User: The target is the DUF7674 domain-containing protein from Pseudoalteromonas luteoviolacea.

Target sequence: MTSNQVVELVVSKCSLIADKWLEHRAFWGDSVAGVYNDINVVAHYLVELYELGQAGDFEAIFDAVESVLVKAEDEVKTLIIVGLFEDIQNIASHKVFSYEPFEKWLGPISRKYWHDIGVFWEQK

Starting antibody Fv, numbered sequentially along each chain: VH: QVQLQESGPGLVKPSETLSLTCTVSGYSVSNLPYLGWIRQPPGKGLEWIGSIFYGIITTYNPSLKTRVTISVDTSKNQFSLKLSSVTAADTAVYYCARRYYDPDSEGSFHLLGFGIWGQGTMVTVSS VL: QSALTQPPSASGSPGQSVTISCTGTSSDGVNWNYVSWYQQHPGKAPKLMIYEVSKRPSGVPDRFSGSKSGNTASLTVSGLQAEDEADYYCSSYDDNLRLVFGGGTKLTVL

The predicted pose of the binder on its target:
């Protein structure tokens, strides 16, 4: 599985962001946004959905992410941890609910890495 | 304030392993999300060697990845580089660096530049 | 096919403005939203002058500015001073968090 396939996998599990995702891709046209830019955009969409109470797809999303983490090569694993998880935590930490509520959808491998990132924020 | 200081032997024989240590003061290495090694051959440009994230995830320059190991020793507050099978092409000044942190960022910290650098240490590979 | 291309040299007189370019291709996988610029005086470590294309770290004077257009990022040094004589490097990331540096530009203050 490639890094671009991870972004597509997450988008495929969440119908509520499909149109916004297509607009993001159309904006870039022939240009390349980059997979870490793409995953940041997805993280913003997910935090917005949570804020609106529209987290119905989150179990499917994070179950798929957990399955990828079990077998992923280092580059894909890095995208999930340093890209997706870090971005969700950073964005959500500026909201009244913060990032802790997302933990309920995380599998055991995801939860370990999620906590490792959280230690960084808490020791500042 | 955070300070970084490289240390290690200045001379390494060809085919041996170059081993450098970056000592961090003013901050715990377990709390630094992004540490990296960069080198500069004499009279030439900067070359990224690799980075370590949260003390657990490493990324490496593809041209070096088969020879490079980056690690953290939290008990000594140190961050290390090992480069195996060196040649004269590995002669350079070696820098350790920490990513710039912008507390007002609402985006991707991992894509910011390196804001704190050590002074550098010269390593010569010679018979 | 190369990573980031910079002119090898640039020059200006005190008080003038100088612009240094950093050019790649659309196929390089470089993220043009995260271009950084570094200043390096002889014998010294690089210093971060610009991050995220146009943002300045605390303590960097506002006569240093950055911009981008297409596959080109630019560093502009206005009100040129003797202390600005240094090597300047652009950098950014590819899709695997691999850092890429430009070849460097030697800025001479005449």

Reply: Every structure and binding outcome discussed here is computed rather than measured.

User: The first round changes H:valine 29 to isoleucine and H:aspartate 104 to glutamate, with H: and L: marking the antibody's heavy and light chains and target residues unprefixed. Neither has a steady target contact. What happens?

Reply: The pair is predicted to boost binding greatly and becomes the template. H:Glu104 only grazes His94, but the H:Phe109 backbone gains a hydrogen bond to Glu86, and H:Ile57 now meets Lys77 and Val82. The benefit may be indirect, through loop positioning.

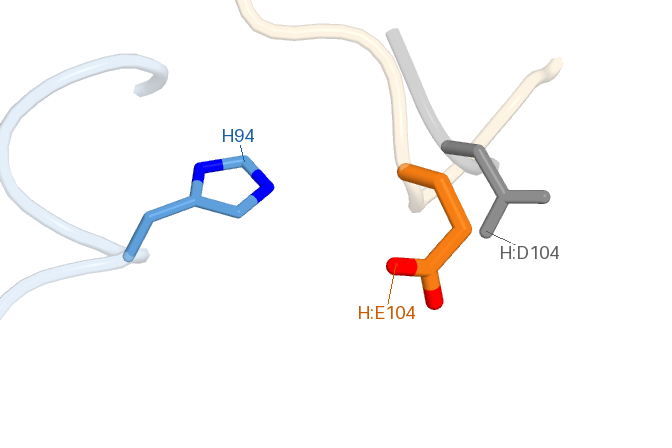
H:aspartate 104 to glutamate near His94, with old side chains gray, new ones orange and target residues blue. These views use one predicted model apiece and draw its polar contacts as dashes; the text follows the consensus of the predictions, so the two can differ.

User: What about H:glutamate 104 to aspartate and H:phenylalanine 109 to tyrosine? H:Glu104 grazes His94; H:Phe109, in CDR-H3, lies against Asn90 and Trp121 and bonds to Glu86.

Reply: This ranks lower, so the template stays. Both replacements keep those contacts, leaving the drop unexplained.

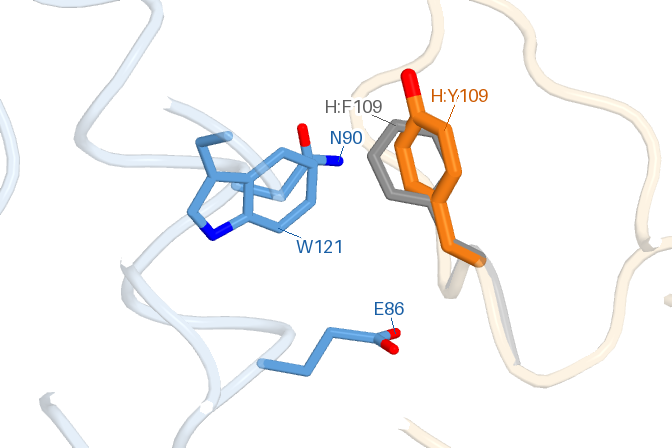
H:phenylalanine 109 to tyrosine beside Glu86, Asn90 and Trp121.

User: Next come H:proline 33 to alanine, H:phenylalanine 109 to asparagine, L:aspartate 95 to tyrosine and L:leucine 97 to threonine. H:Pro33 rests on Phe120, H:Phe109 on Asn90 and Trp121, L:Asp95 on Gly34 and Val35, and L:Leu97 on Tyr36 and Val82.

Reply: These are predicted to destabilize the complex severely. No reliable binding arrangement emerges, perhaps because several anchors are disturbed at once.

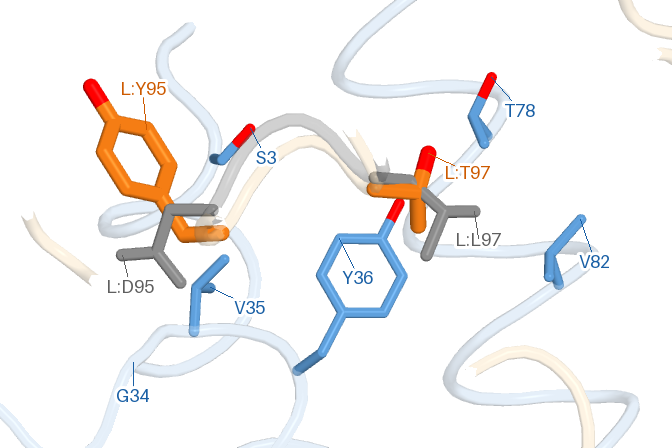
L:aspartate 95 to tyrosine and L:leucine 97 to threonine, with Gly34, Val35, Tyr36 and Val82.

User: Try H:asparagine 31 to isoleucine, H:isoleucine 56 to leucine, H:glutamate 106 to isoleucine and L:leucine 97 to methionine. H:Asn31 has no steady partner, H:Ile56 meets Tyr113 and Asp116, H:Glu106 meets His94, and L:Leu97 meets Tyr36 and Val82.

Reply: The set is expected to reduce affinity sharply. H:Ile31 reaches Val119 and Phe120, and H:Ile106 adds Ile91, but H:Leu56 loses Asp116 and L:Met97 trades Val82 for Thr78. Extra hydrophobic contact apparently cannot offset the disturbed fit.

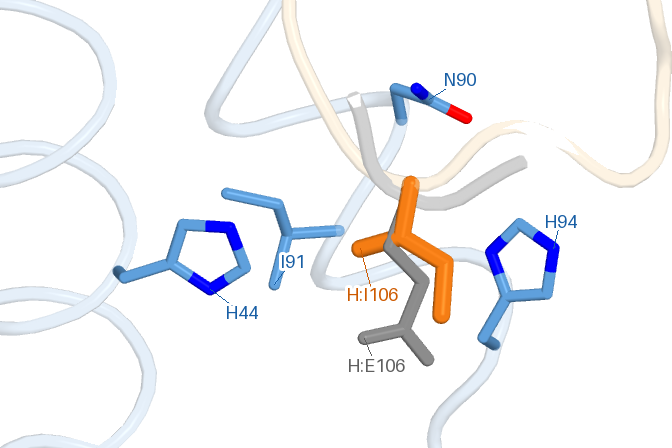
H:glutamate 106 to isoleucine among His44, Asn90, Ile91 and His94.

User: And H:tyrosine 54 to phenylalanine with H:tyrosine 101 to lysine? H:Tyr54, in CDR-H2, hydrogen-bonds to Glu86 and lies against Ile117 and Phe120; H:Tyr101 touches Phe120 and Lys124.

Reply: That ranks far lower. The binder shifts, with H:Phe54 against Ile81 and Ile117 and H:Lys101 bonding to the backbone of Phe120, Trp121 and Gln123. Losing the hydroxyl that holds Glu86 may contribute.

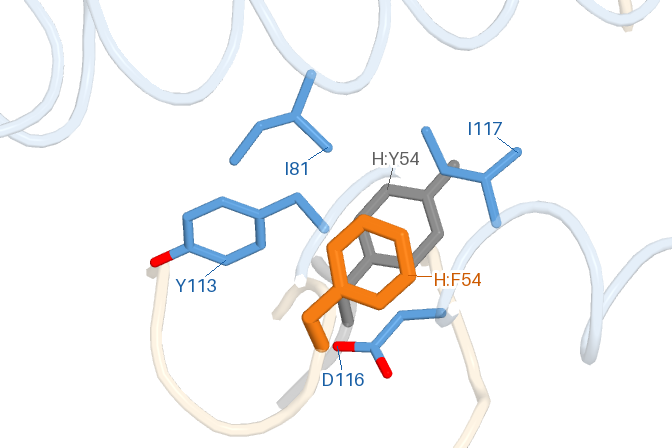
H:tyrosine 54 to phenylalanine near Ile81 and Ile117, with the old binder overlaid on the new pose.

User: How do H:threonine 59 to valine and H:arginine 99 to lysine fare? H:Thr59 has no steady contact, and H:Arg99 brushes Glu86.

Reply: They are predicted to be beneficial and enter the template. H:Val59 brushes Thr78, while H:Lys99 has no steady partner. H:Tyr34 now presses against Glu86 and L:Asn33 bonds to Asn37, so neighbors may be settling into better positions.

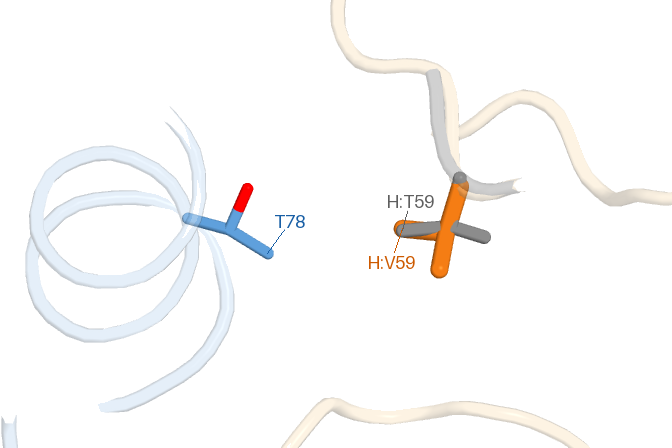
H:threonine 59 to valine near Thr78.

User: Now take H:phenylalanine 109 to glutamine, H:glycine 115 to aspartate, L:asparagine 31 to aspartate and L:asparagine 96 to serine. H:Phe109 contacts Glu86, Asn90 and Trp121, and H:Gly115 nothing steadily. L:Asn31 bonds to Asn37, and L:Asn96 touches Glu75.

Reply: Together they are expected to enhance affinity, and all are carried forward. H:Gln109 keeps only Asn90 and L:Asp31 loses its bond, but L:Ser96 hydrogen-bonds to Glu75. H:Glu106 gains bonds to Asn40 and His44 and contact with Ile91. These polar links plausibly help, though no single change can be credited.

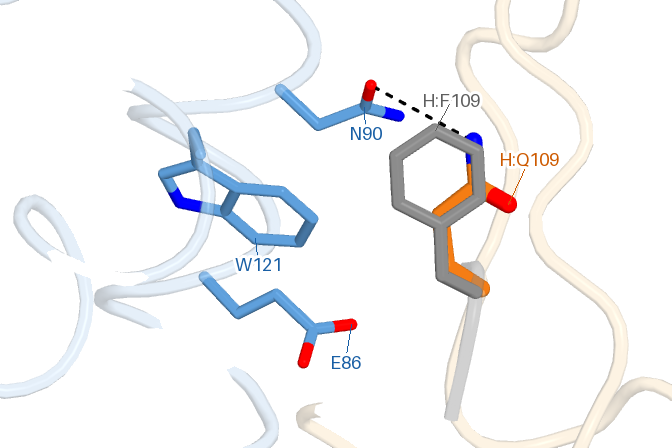
H:phenylalanine 109 to glutamine beside Glu86, Asn90 and Trp121.

User: What of H:glycine 107 to tyrosine and L:leucine 97 to glutamate? The glycine's backbone bonds to Asn90; the leucine, in CDR-L3, spans Tyr36 and Val82.

Reply: Binding is predicted to diminish greatly. H:Tyr107 loses the bond and only skims the target, and L:Glu97 loses Val82. A charge probably suits that hydrophobic patch poorly.

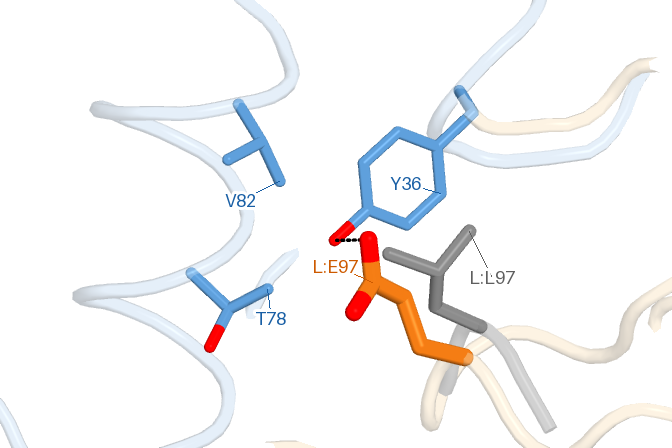
L:leucine 97 to glutamate near Tyr36, Thr78 and Val82.

User: Consider H:proline 33 to glycine and H:glycine 107 to isoleucine, whose present partners are Phe120 and Asn90 respectively.

Reply: The design ranks lower. H:Ile107 keeps the backbone bond, but H:Gly33 scarcely reaches Phe120, and H:Leu111 leaves Tyr36. Proline's ring may supply both packing and rigidity in CDR-H1.

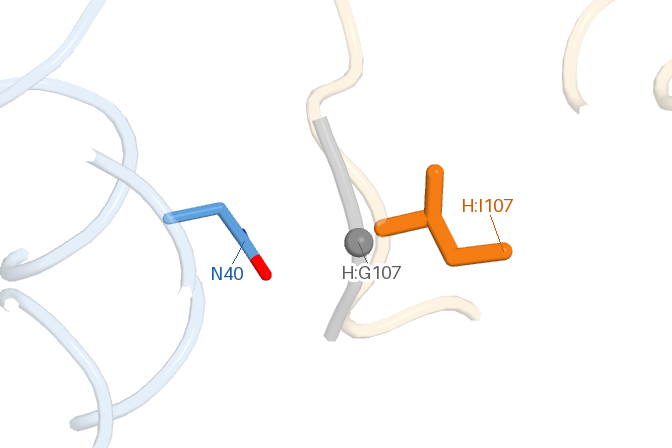
H:glycine 107 to isoleucine near Asn40.

User: Another round changes H:serine 30 to lysine, H:phenylalanine 53 to leucine, H:leucine 111 to phenylalanine and L:serine 96 to aspartate. In order, they now graze Phe120, touch Val82, touch Tyr36 and bond to Glu75.

Reply: This is predicted to be strongly deleterious. The heavy-chain replacements keep their partners, but L:Asp96 puts a negative charge beside Glu75, where repulsion is likely. H:Glu106 also loses Asn40, His44 and Ile91.

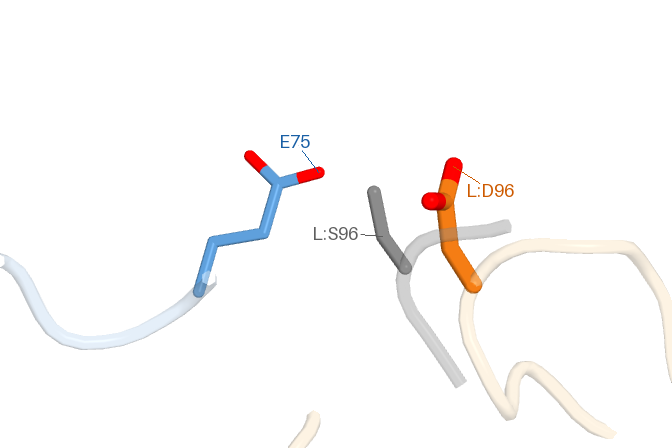
L:serine 96 to aspartate beside Glu75.

User: What follows from H:proline 33 to threonine, at Phe120, plus L:leucine 97 to asparagine, at Tyr36 and Val82?

Reply: A large loss of affinity is expected. H:Thr33 still meets Phe120, but L:Asn97 loses Val82 and H:Leu111 loses Tyr36, suggesting a loosened hydrophobic cluster.

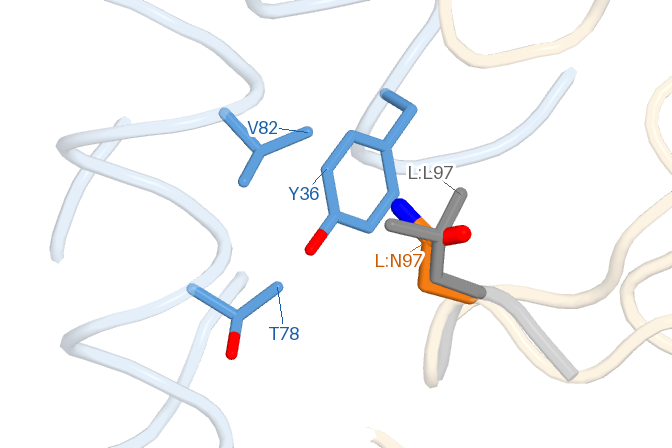
L:leucine 97 to asparagine near Tyr36, Thr78 and Val82.

User: Take H:tyrosine 34 to arginine, H:tyrosine 101 to aspartate, L:aspartate 31 to asparagine and L:serine 96 to asparagine. H:Tyr34 bonds to Glu86, H:Tyr101 rests on Trp121, L:Asp31 brushes Ala33 and Asn37, and L:Ser96 bonds to Glu75.

Reply: The combination is predicted to be neutral, and the template stands. Salt bridges form from H:Arg34 to Glu86 and from H:Asp101 to Lys124, and L:Asn31 bonds to Asn37. These may merely offset the lost aromatic packing and the lost bond to Glu75.

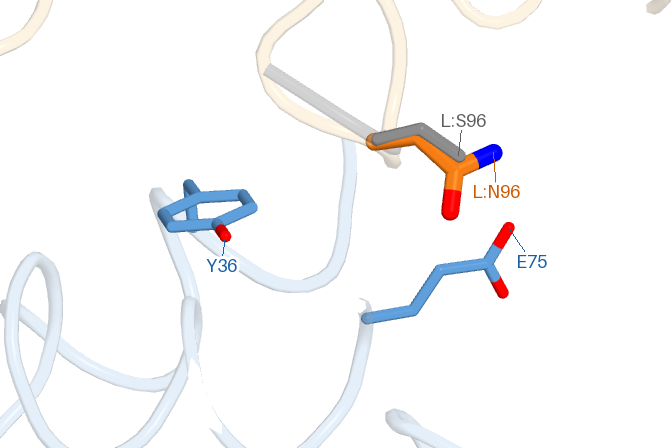
L:serine 96 to asparagine with Tyr36 and Glu75.

User: Suppose we change H:tyrosine 54 to phenylalanine, H:serine 105 to alanine, L:tyrosine 34 to leucine and L:aspartate 95 to asparagine. H:Tyr54 bonds to Glu86 amid Ile117, Phe120 and Trp121. H:Ser105 bonds to Asn90, L:Tyr34 grazes Asn37, and L:Asp95 holds Gly34 and Val35.

Reply: That is predicted to diminish binding. H:Phe54 keeps the packing but lacks the Glu86 bond, again suggesting that the hydroxyl matters. However, the H:Ala105 backbone also switches to His94, L:Leu34 has no steady contact, and L:Asn95 loses Gly34.

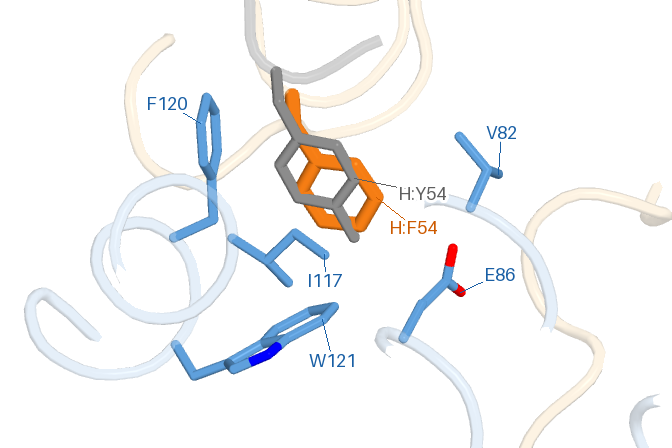
H:tyrosine 54 to phenylalanine among Glu86, Ile117, Phe120 and Trp121.

User: And H:tyrosine 54 to lysine, in that same pocket, with H:glycine 107 to aspartate, where the backbone holds Asn90?

Reply: The pair ranks much lower. H:Asp107 keeps its bond, but H:Lys54 touches only Phe120 and forms no salt bridge with Glu86. A flexible, charged chain seems a poor substitute for the ring.

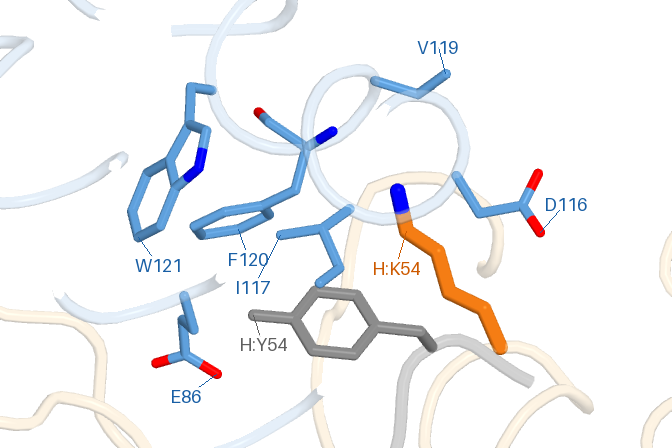
H:tyrosine 54 to lysine near Glu86, Ile117, Phe120 and Trp121.

User: How about H:tyrosine 101 to leucine, H:serine 105 to valine, H:serine 108 to asparagine and L:leucine 97 to alanine? H:Tyr101 meets Trp121, H:Ser105 bonds to Asn90, H:Ser108 skims Tyr36, Asn40 and Asp87, and L:Leu97 spans Tyr36 and Val82.

Reply: They are predicted to destabilize the complex. H:Leu101 keeps Trp121, and H:Asn108 bonds to Tyr36 and Asp87. Losses probably outweigh this: H:Val105 drops its bond, L:Ala97 misses Val82, and H:His110 loses backbone bonds involving Val82 and Glu86.

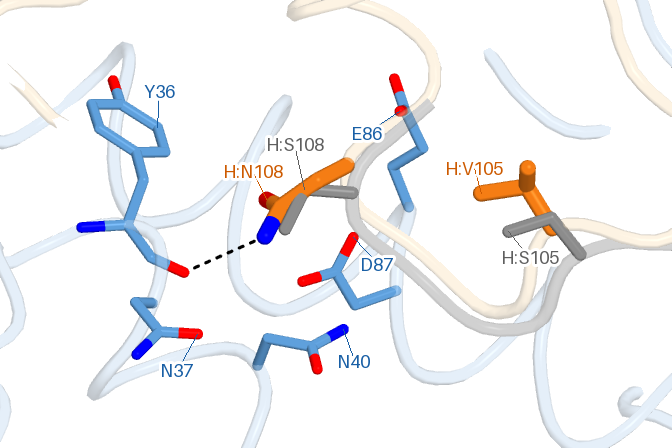
H:serine 108 to asparagine and H:serine 105 to valine, with Tyr36, Asn40 and Asp87.

User: What about H:serine 108 to alanine and L:leucine 97 to threonine? The serine skims Tyr36, Asn40 and Asp87, and the leucine bridges Tyr36 and Val82.

Reply: These are expected to reduce affinity greatly. H:Ala108 still skims Asn40 and Asp87, while L:Thr97 loses Val82 and L:Asp95 slips off Gly34. Leucine's shape likely matters, although it is never changed alone.

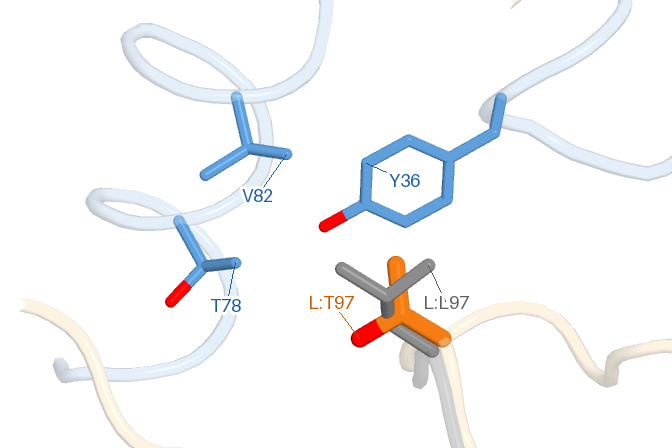
L:leucine 97 to threonine near Tyr36, Thr78 and Val82.

User: Which design is best overall, and what does this target want?

Reply: The template from round seven, which ranks far above the start and has a confidently predicted interface: VH: QVQLQESGPGLVKPSETLSLTCTVSGYSISNLPYLGWIRQPPGKGLEWIGSIFYGIITVYNPSLKTRVTISVDTSKNQFSLKLSSVTAADTAVYYCARKYYDPESEGSQHLLGFDIWGQGTMVTVSS VL: QSALTQPPSASGSPGQSVTISCTGTSSDGVDWNYVSWYQQHPGKAPKLMIYEVSKRPSGVPDRFSGSKSGNTASLTVSGLQAEDEADYYCSSYDDSLRLVFGGGTKLTVL

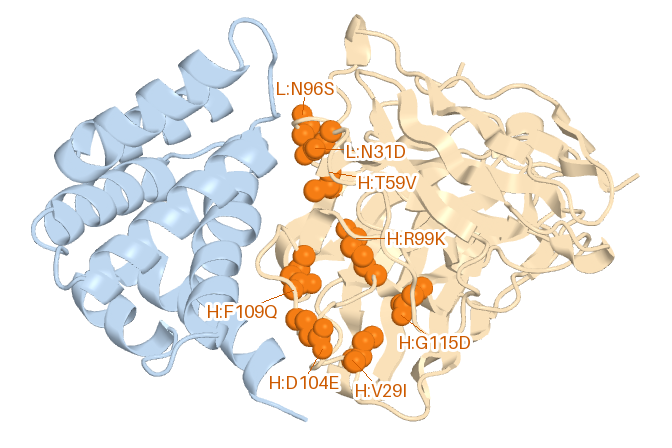
The final complex, with the target pale blue, the binder pale orange and side chains that differ from the start as orange spheres.

The predictions favor hydrophobic packing on Tyr36 and Val82, supplied by L:Leu97 with H:Phe53, H:Ile57, H:His110 and H:Leu111. Around Ile117, Phe120 and Trp121 they favor rings: H:Pro33 and especially H:Tyr54, whose hydroxyl joins H:Tyr34 and H:His110 in bonding to Glu86.

Polar contacts complete the site. H:Glu106 holds Asn40 and His44, the backbones of H:Ser105 and H:Gly107 hold Asn90, L:Asp95 holds Val35, and a neutral hydrogen-bond donor such as L:Ser96 suits Glu75.

The predictions disfavor a negative charge beside Glu75 and every tested set that replaces L:Leu97, H:Tyr54, H:Pro33 or H:Gly107. New salt bridges or hydrophobic contacts bring no predicted gain in the rounds where they displace these or other established contacts. Because changes always come in groups, each preference remains an inference.